# Mutating a nanobody against acylphosphatase

The target is an acylphosphatase from Alphaproteobacteria.

Target sequence: MITYKLHIYGKVQGVWYRKWFHDEAMRLNIHGYVKNSKNYNKVEAVIQGEIESINKIIKLSTIGPPNSSVIKITKILINDNIIYNDFEII

Starting nanobody, numbered sequentially along the chain: QVQLVESGGGLVQAGGSLRLSCAASGFTFSSFPMYWYRQAPGKEREWVAAINSNGSLTEYADSVKGRFTISRDNAKNTVYLQMNSLKPEDTAVYYCYVFKRGSYWGQGTQVTVSA

In silico complex, binder last:
Amino acid sequence: MITYKLHIYGKVQGVWYRKWFHDEAMRLNIHGYVKNSKNYNKVEAVIQGEIESINKIIKLSTIGPPNSSVIKITKILINDNIIYNDFEII
Amino acid sequence: QVQLVESGGGLVQAGGSLRLSCAASGFTFSSFPMYWYRQAPGKEREWVAAINSNGSLTEYADSVKGRFTISRDNAKNTVYLQMNSLKPEDTAVYYCYVFKRGSYWGQGTQVTVSA
């Protein structure tokens, strides 16, 4: 069980990116949340799950939903012991 | 109305190859990324491969990378999955998937790989 914070940069707001990300997270049994950043070219996510699932959603995120264009994803390991029980769109 | 129809599944011996097709209709296919998923008996549906709208970017699950190739023909509204070096672990129902404000799935095609 690993937790990452993702910063997803590009044309990622206004293209249903959070809904798409939520649906993929649920299929992968990933918990946490996704939200639009105040910076219009960024979406933020907290993803908690097995490392294989984490690797899959990161790969999928580079493709994204239609009309999205991802230029960079950064990930930060989180060691705060918080347990997430669902996946929310904030 | 979005429709996705998979074909090309079957029974094959380990080490063999199959090519799956997914015929799409009811949306502007050339504007949408396309995906393959699979579901083995008693397991959850898992992602296999993805391709962006013009085919310039592909991604694969680690378990199939190097063996499977996703491609598309936008003139025929069809996405393909070439599966080489098949293993018994690849036995599953394979689904075509598209996201259009929500999730849309085909009915699936069975792939069975015998030892």
């Amino acid at each position: 069980m690993i937790t990452y914070k993702l910063h997803i940069y590009g044309k990622v707001q206004g293209v249903w990116y959070r809904k798409w990300f939520h649906d993929e997270a649920m299929r992968l049994n990933i918990h946490g949340y996704v939200k639009n950043s105040k910076n219009y070219n960024k979406v933020e996510a907290v993803i908690q799950g097995e490392i294989e699932s984490i690797n899959k959603i990161i790969k999928l995120s580079t493709i994204g939903p239609p009309n999205s264009s991802v230029i960079k994803i950064t990930k930060i390991l989180i060691n705060d012991n918080i347990i997430y029980n669902d996946f929310e769109i904030i | 109305q979005v429709q996705l129809v998979e074909s090309g599944g079957g029974l094959v011996q380990a080490g063999g190859s199959l090519r799956l097709s997914c015929a799409a209709s009811g949306f502007t296919f050339s504007s949408f990324p396309m995906y393959w998923y699979r579901q083995a008996p008693g397991k959850e549906r898992e992602w296999v491969a993805a391709i962006n709208s013009n085919g310039s970017l592909t991604e694969y699950a680690d378990s199939v990378k190097g063996r499977f190739t996703i491609s598309r023909d936008n003139a025929k509204n069809t996405v393909y999955l070439q599966m080489n070096s098949l293993k018994p672990e690849d036995t599953a129902v394979y689904y075509c998937y598209v996201f259009k404000r929500g999730s849309y799935w085909g009915q699936g095609t069975q792939v069975t790989v015998s030892a």

All structures and binding outcomes here come from computed models of the complex, not from measurements.

## The CDR loops near target Trp20 and Ile63

Q: The starting nanobody is the first reference. Its Phe99, in CDR3, rests against target Trp16, Lys19, Trp20 and Pro65. Is F99A harmful or helpful?

A: Very harmful, the prediction suggests. The variant cannot be placed reliably on the target, probably because a methyl group cannot cover the surface that the ring did. Phe99 stays.

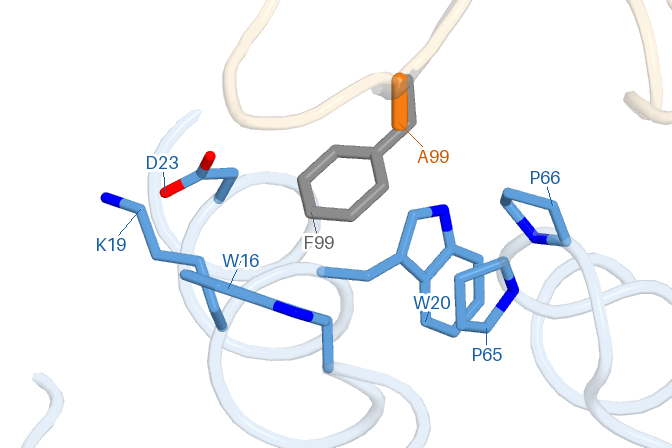
F99A overlaid on the reference pose near target Trp16, Lys19, Trp20 and Pro65, with the old side chain gray, the new one orange and target residues blue. Throughout, dashed lines are the polar contacts of just the one model drawn; the text counts only contacts that most of the models share.

Q: Binder Leu57, in CDR2, lies against target Thr62 and Ile63. Could L57K weaken the interaction?

A: Unlikely; it is predicted to strengthen it. Lys57 still contacts Ile63 and hydrogen-bonds to the Thr62 backbone, so its long chain seems to preserve packing while adding a useful polar tip. L57K joins the reference.

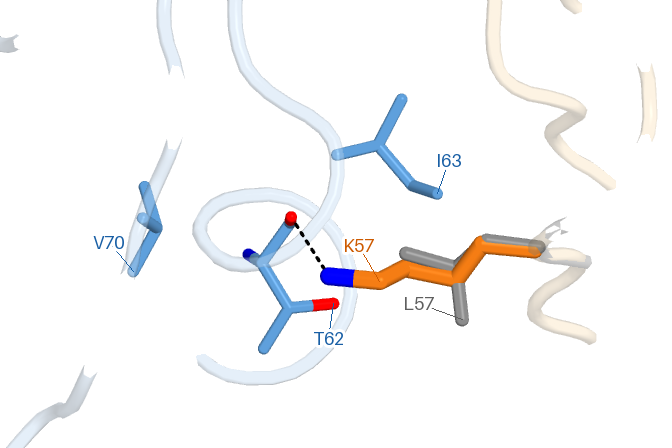
L57K beside target Thr62, Ile63 and Val70.

Q: Binder Pro33, in CDR1, nestles against target Ile63, Pro65 and Pro66. Is P33V likely to reinforce the interaction?

A: No, it is predicted to undermine it severely, and no dependable complex emerges. Valine is also nonpolar, which suggests that proline's ring shape or backbone restraint is what matters. Pro33 stays.

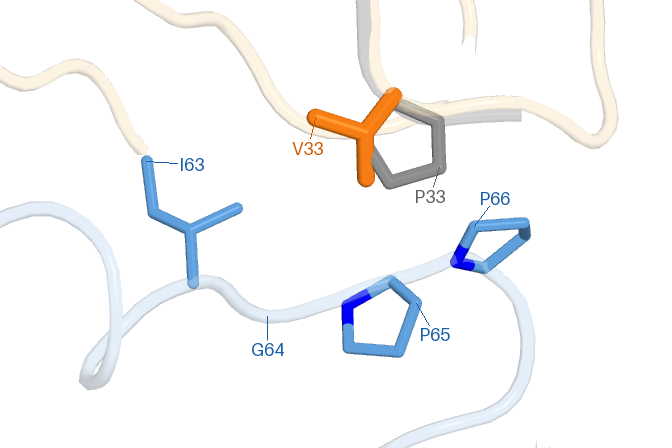
P33V beside target Ile63, Gly64, Pro65 and Pro66.

Q: Binder Ile51, in CDR2, only grazes target Ile63. Suppose I51K were present. Would the nanobody become a poorer binder?

A: No, a better one in the model, and the mutation is carried forward. Lys51 also just grazes Ile63, so direct contacts do not explain the gain.

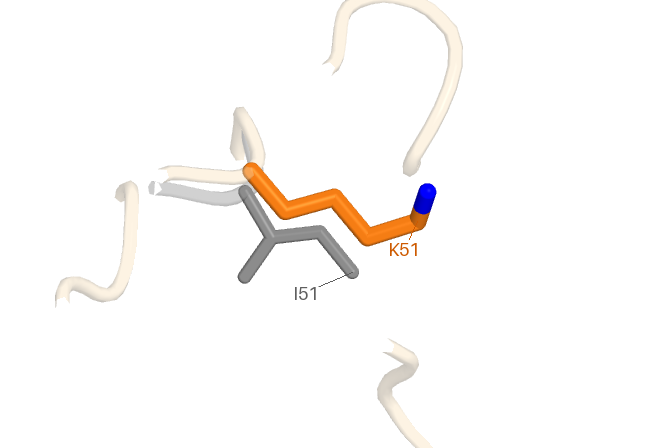
I51K, with no target residue near enough to draw.

Q: Imagine a variant differing from the reference only by P33T, replacing the proline that meets target Ile63, Pro65 and Pro66. How would its affinity compare?

A: Its predicted affinity is far lower, and its placement is uncertain. Threonine branches like valine and probably fails likewise to mimic the compact ring. The mutation is dropped.

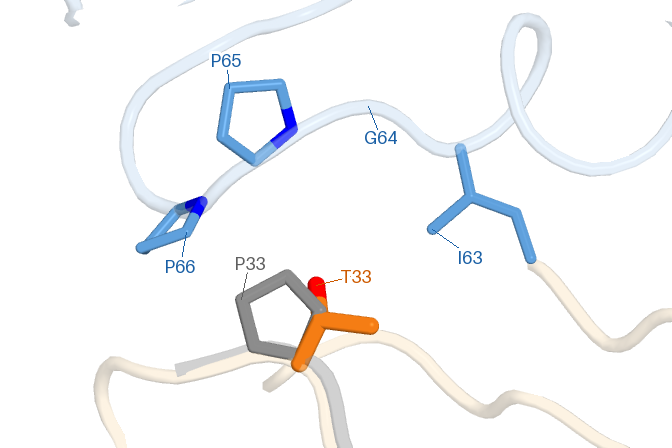
P33T beside target Ile63, Gly64, Pro65 and Pro66.

## CDR2 and the edge of CDR1

Q: In the current reference, binder Lys57 hydrogen-bonds to the backbone of target Thr62 and Val70. Is binding diminished in the K57L variant?

A: Yes, predicted binding is diminished. Leucine merely brushes target Thr62 and Ile63, and binder Glu59 loses its hydrogen bond to Thr62. This reversal supports the idea that the target's backbone here favors a hydrogen-bond donor. Lys57 stays.

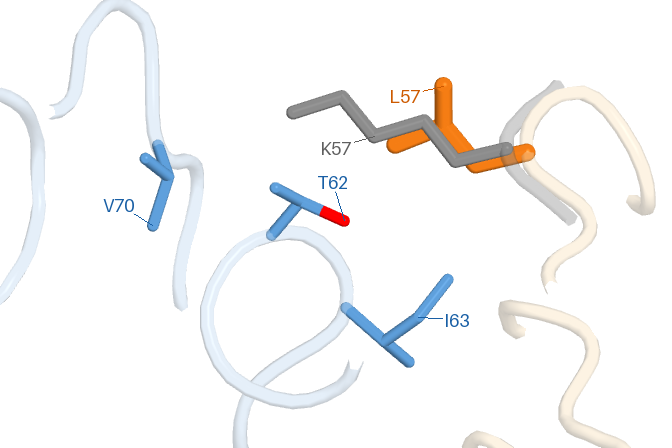
K57L beside target Thr62, Ile63 and Val70.

Q: Binder Ser31, in CDR1, makes glancing contact with target Pro66 and Asn67. Is S31G harmful or helpful?

A: Neither, according to the prediction. Gly31 still skims Pro66, and the serine side chain appears to contribute little. The reference keeps Ser31.

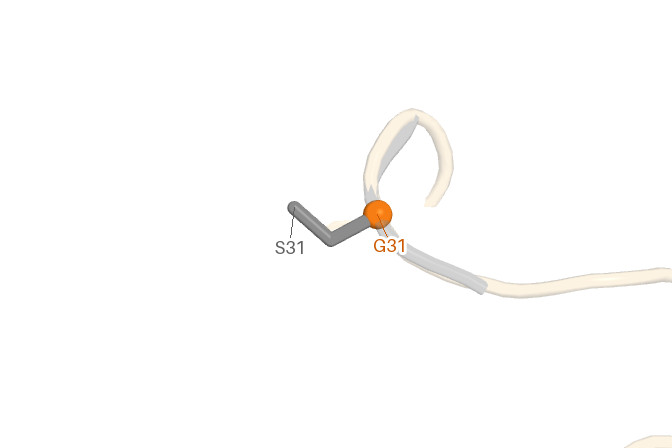
S31G, with no target residue near enough to draw.

Q: Binder Glu59, in CDR2, leans on target Lys59 and Ile63 and hydrogen-bonds to target Thr62. Could E59Y weaken the interaction?

A: Yes, it is predicted to weaken it greatly. Tyr59 keeps the hydrogen bond and contacts Thr62 and Ile63, but leaves target Lys59. Although binder Ser103 gains a hydrogen bond to target Asp23, binder Tyr35, Ala50 and Asn52 all lose their packing against Ile63. The bulky ring may be displacing its neighbors, and Glu59 stays.

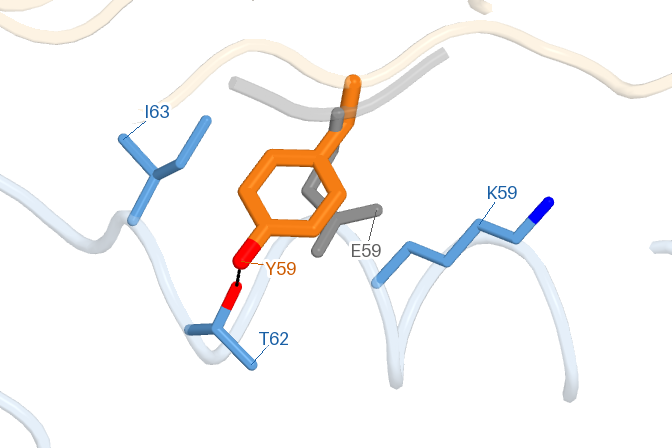
E59Y beside target Lys59, Thr62 and Ile63.

## CDR3 near target Trp16

Q: Binder Phe99 sits among target Trp16, Lys19, Trp20 and Pro65. Is F99W likely to reinforce the interaction?

A: Yes, the model shows it greatly reinforced. Trp99 keeps those contacts, reaches target Asp23 and Pro66, and hydrogen-bonds to Asp23. The larger indole probably fills the site better while offering an NH that phenylalanine lacks.

Elsewhere, hydrogen bonds form from binder Tyr37 to target Arg27 and from binder Tyr97 to target Glu24. Binder Tyr35 and Ala50 lose their packing against target Ile63, and Tyr35 loses its hydrogen bond to the target Gly64 backbone. F99W joins L57K and I51K in the reference.

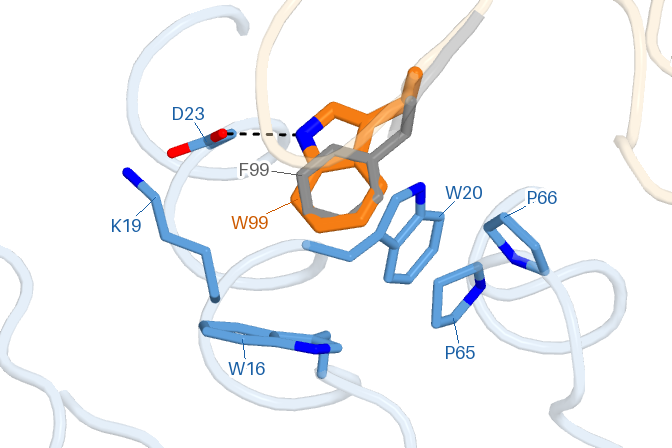
F99W beside target Trp16, Lys19, Trp20, Asp23, Pro65 and Pro66.

Q: Binder Arg101, in CDR3, lies against target Trp16. Suppose R101H were present. Would the nanobody become a poorer binder?

A: No, it is predicted to be about as good. His101 also meets Trp16, suggesting that either flat side-chain group can serve. The reference keeps Arg101.

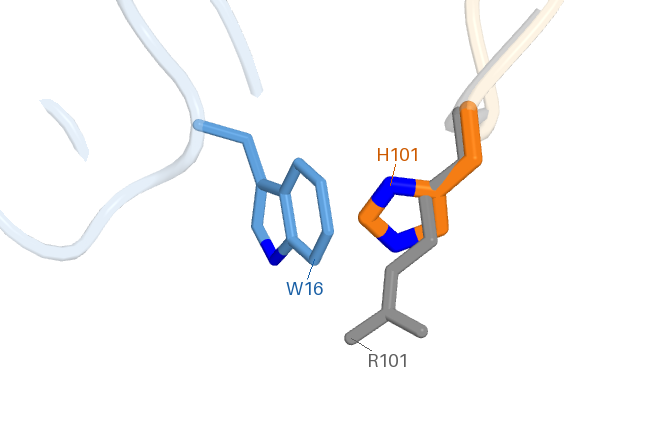
R101H beside target Trp16.

## CDR1 and CDR2 near target Leu60 and Ile63

Q: Binder Tyr35, in CDR1, contacts target Leu60. Imagine a variant differing only by Y35G. How would its affinity compare?

A: Its computed affinity is lower than the reference's. Gly35 makes no lasting target contact, and binder Trp99 loses its packing against target Pro66. Removing the ring probably leaves a gap that loosens the nearby fit. Tyr35 stays.

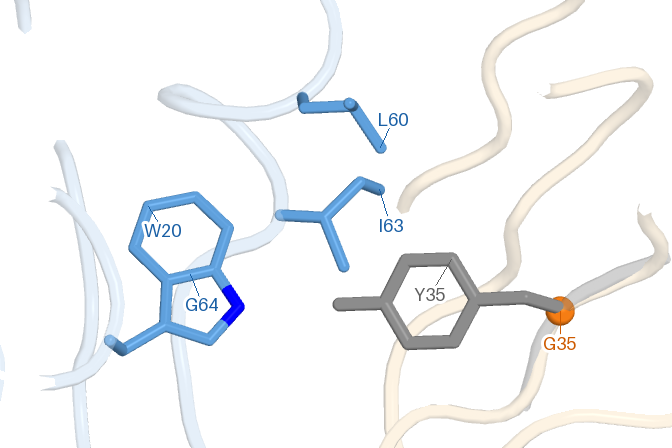
Y35G beside target Trp20, Leu60, Ile63 and Gly64.

Q: Binder Asn52, in CDR2, rests on target Ile63. Is binding diminished in the N52Y variant?

A: Yes, predicted binding falls sharply. Tyr52 keeps the Ile63 contact and adds a hydrogen bond to the target Ser68 backbone, but binder Trp99 slips from target Pro66. Accommodating the ring may cost more than the new bond returns. Asn52 stays.

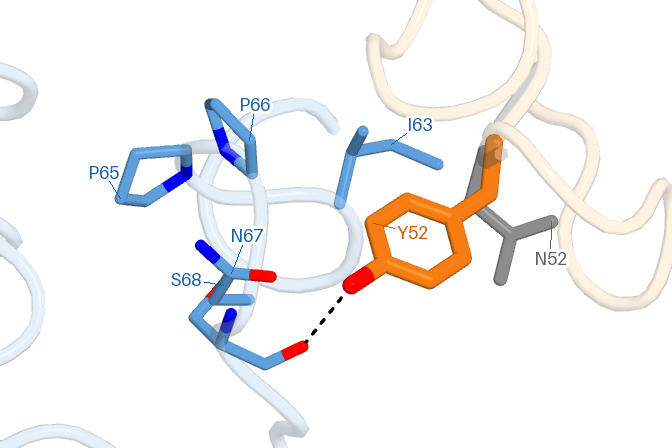
N52Y beside target Ile63, Pro66 and Ser68.

Q: Is P33S, which puts a small polar residue in place of the binder proline facing target Ile63, Pro65 and Pro66, harmful or helpful?

A: Very harmful in the model. Ser33 only brushes target Ile63 and Gly64, while binder Ala50 gains packing against Ile63 and binder Asn52 loses it. Small size alone apparently cannot preserve the fit against the target's prolines. Pro33 stays.

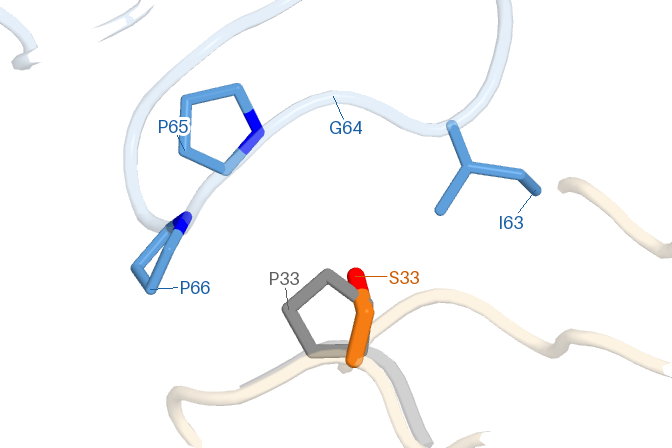
P33S beside target Ile63, Gly64, Pro65 and Pro66.

## Along the target's helices

Q: Binder Tyr97, in CDR3, hydrogen-bonds to target Glu24 and Arg27 and lies along Arg27. Could Y97D weaken the interaction?

A: Yes, a large loss is predicted, with no trustworthy bound arrangement. Aspartate might seem a good partner for Arg27, but it is short, has no ring and may be repelled by Glu24. Tyr97 stays.

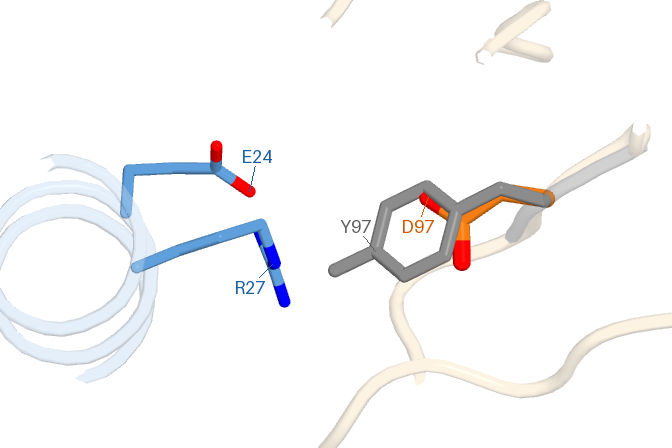
Y97D overlaid on the reference pose near target Glu24 and Arg27.

Q: Binder Glu59 contacts target Lys59 and Ile63 and hydrogen-bonds to target Thr62. Is E59Q likely to reinforce the interaction?

A: No, it is predicted to leave it about as it is. Gln59 makes the same contacts. Together with E59Y, this suggests that shape matters more here than negative charge. The reference keeps Glu59.

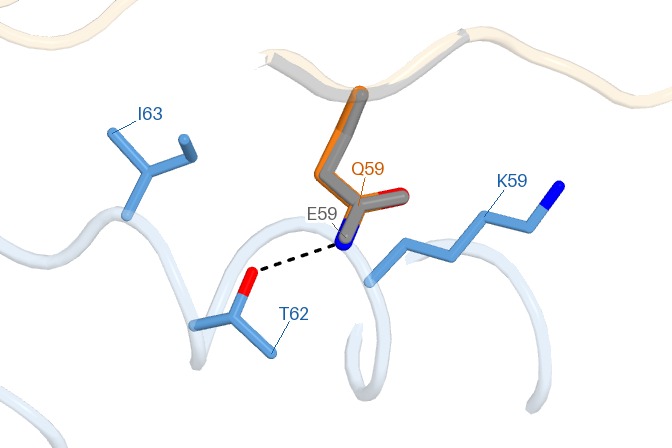
E59Q beside target Lys59, Thr62 and Ile63.

Q: Binder Trp99 touches target Trp16, Lys19, Trp20, Pro65 and Pro66 and hydrogen-bonds to target Asp23. Imagine a variant differing only by W99T. How would its affinity compare?

A: Its predicted affinity is far lower, and the model finds no reliable way to seat it. Like alanine, threonine is probably too small to span this site. Trp99 stays.

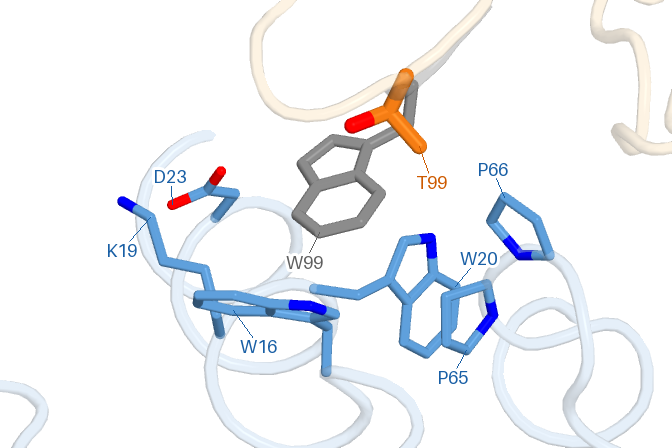
W99T overlaid on the reference pose near target Trp16, Trp20, Asp23 and Pro65.

Q: P33M puts a long, flexible side chain where binder Pro33 meets target Ile63, Pro65 and Pro66. Is binding diminished in this variant?

A: Yes, greatly, by prediction. Met33 contacts target Trp20 and Ile63 but neither proline. Binder Tyr35 gains a hydrogen bond to target Glu24, and binder Lys57 gains packing against Ile63 as binder Asn52 loses it. Hydrogen bonds from binder Glu59 to target Thr62 and from binder Tyr97 to Glu24 disappear. Methionine seems to rearrange the interface without replacing the ring's fit. Pro33 stays.

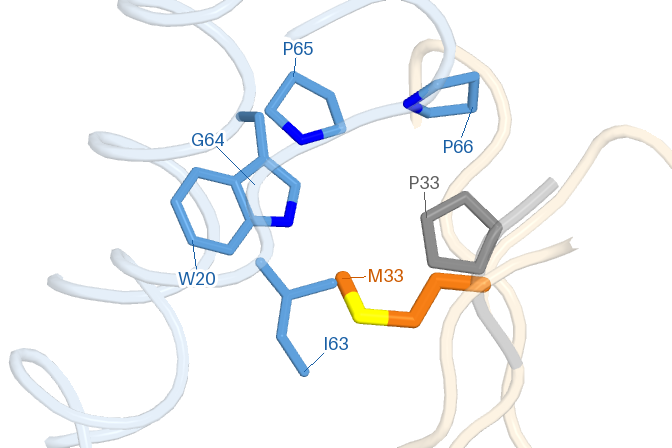
P33M beside target Trp20, Ile63, Pro65 and Pro66.

Q: Binder Ser103, in CDR3, hydrogen-bonds to target Arg27. Is S103D harmful or helpful?

A: Very harmful, the prediction indicates. Asp103 forms no stable target contact, with Arg27 or otherwise. Binder Tyr97 loses its hydrogen bond to target Glu24, and binder Trp99 its packing against target Asp23. Those acidic residues may repel the added charge. Ser103 stays.

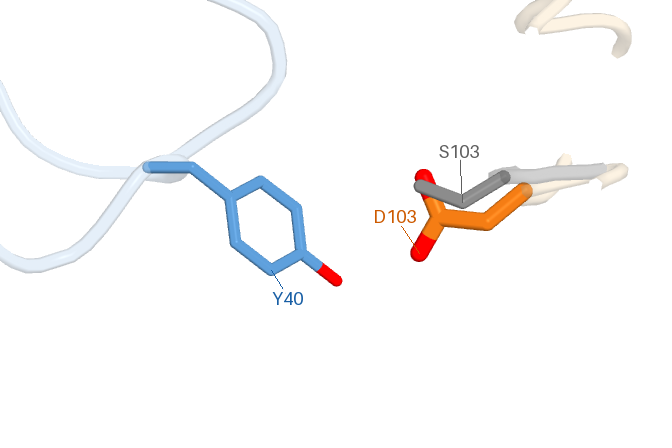
S103D near target Tyr40, with the reference binder overlaid on the variant's pose.

## The whole interface

The best design carries I51K, L57K and F99W and is predicted to bind far better than the starting nanobody, in a confidently modelled complex.

Final sequence: QVQLVESGGGLVQAGGSLRLSCAASGFTFSSFPMYWYRQAPGKEREWVAAKNSNGSKTEYADSVKGRFTISRDNAKNTVYLQMNSLKPEDTAVYYCYVWKRGSYWGQGTQVTVSA

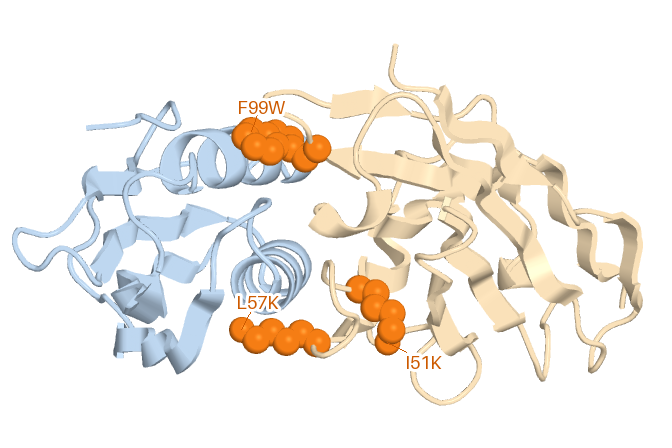
The final complex, with the target pale blue, the binder pale orange and the side chains changed by I51K, L57K and F99W as orange spheres.

The predictions favor a large aromatic at binder position 99, especially tryptophan, which spans target Trp20 and Pro65 and bonds to Asp23. They favor proline at 33 against the target's Pro65 and Pro66, tyrosine at 97 for target Glu24 and Arg27, and tyrosine at 35 against target Leu60. Lysine is preferred at 57, where it reaches the target backbone, and at 51, for reasons the contacts leave open.

The framework also takes part, though no variant tests it. Binder Tyr37 and Trp105 meet target Arg27, binder Trp47 lies on target Lys56, Lys59 and Leu60, and binder Glu46 and Asp62 form salt bridges with those lysines.

The binder appears to tolerate glycine at 31, glutamine at 59 and histidine at 101. The predictions argue against replacing its Pro33, shrinking positions 35 or 99, crowding 52 or 59 with tyrosine, and placing aspartate at 97 or 103, where target Arg27 has acidic neighbors.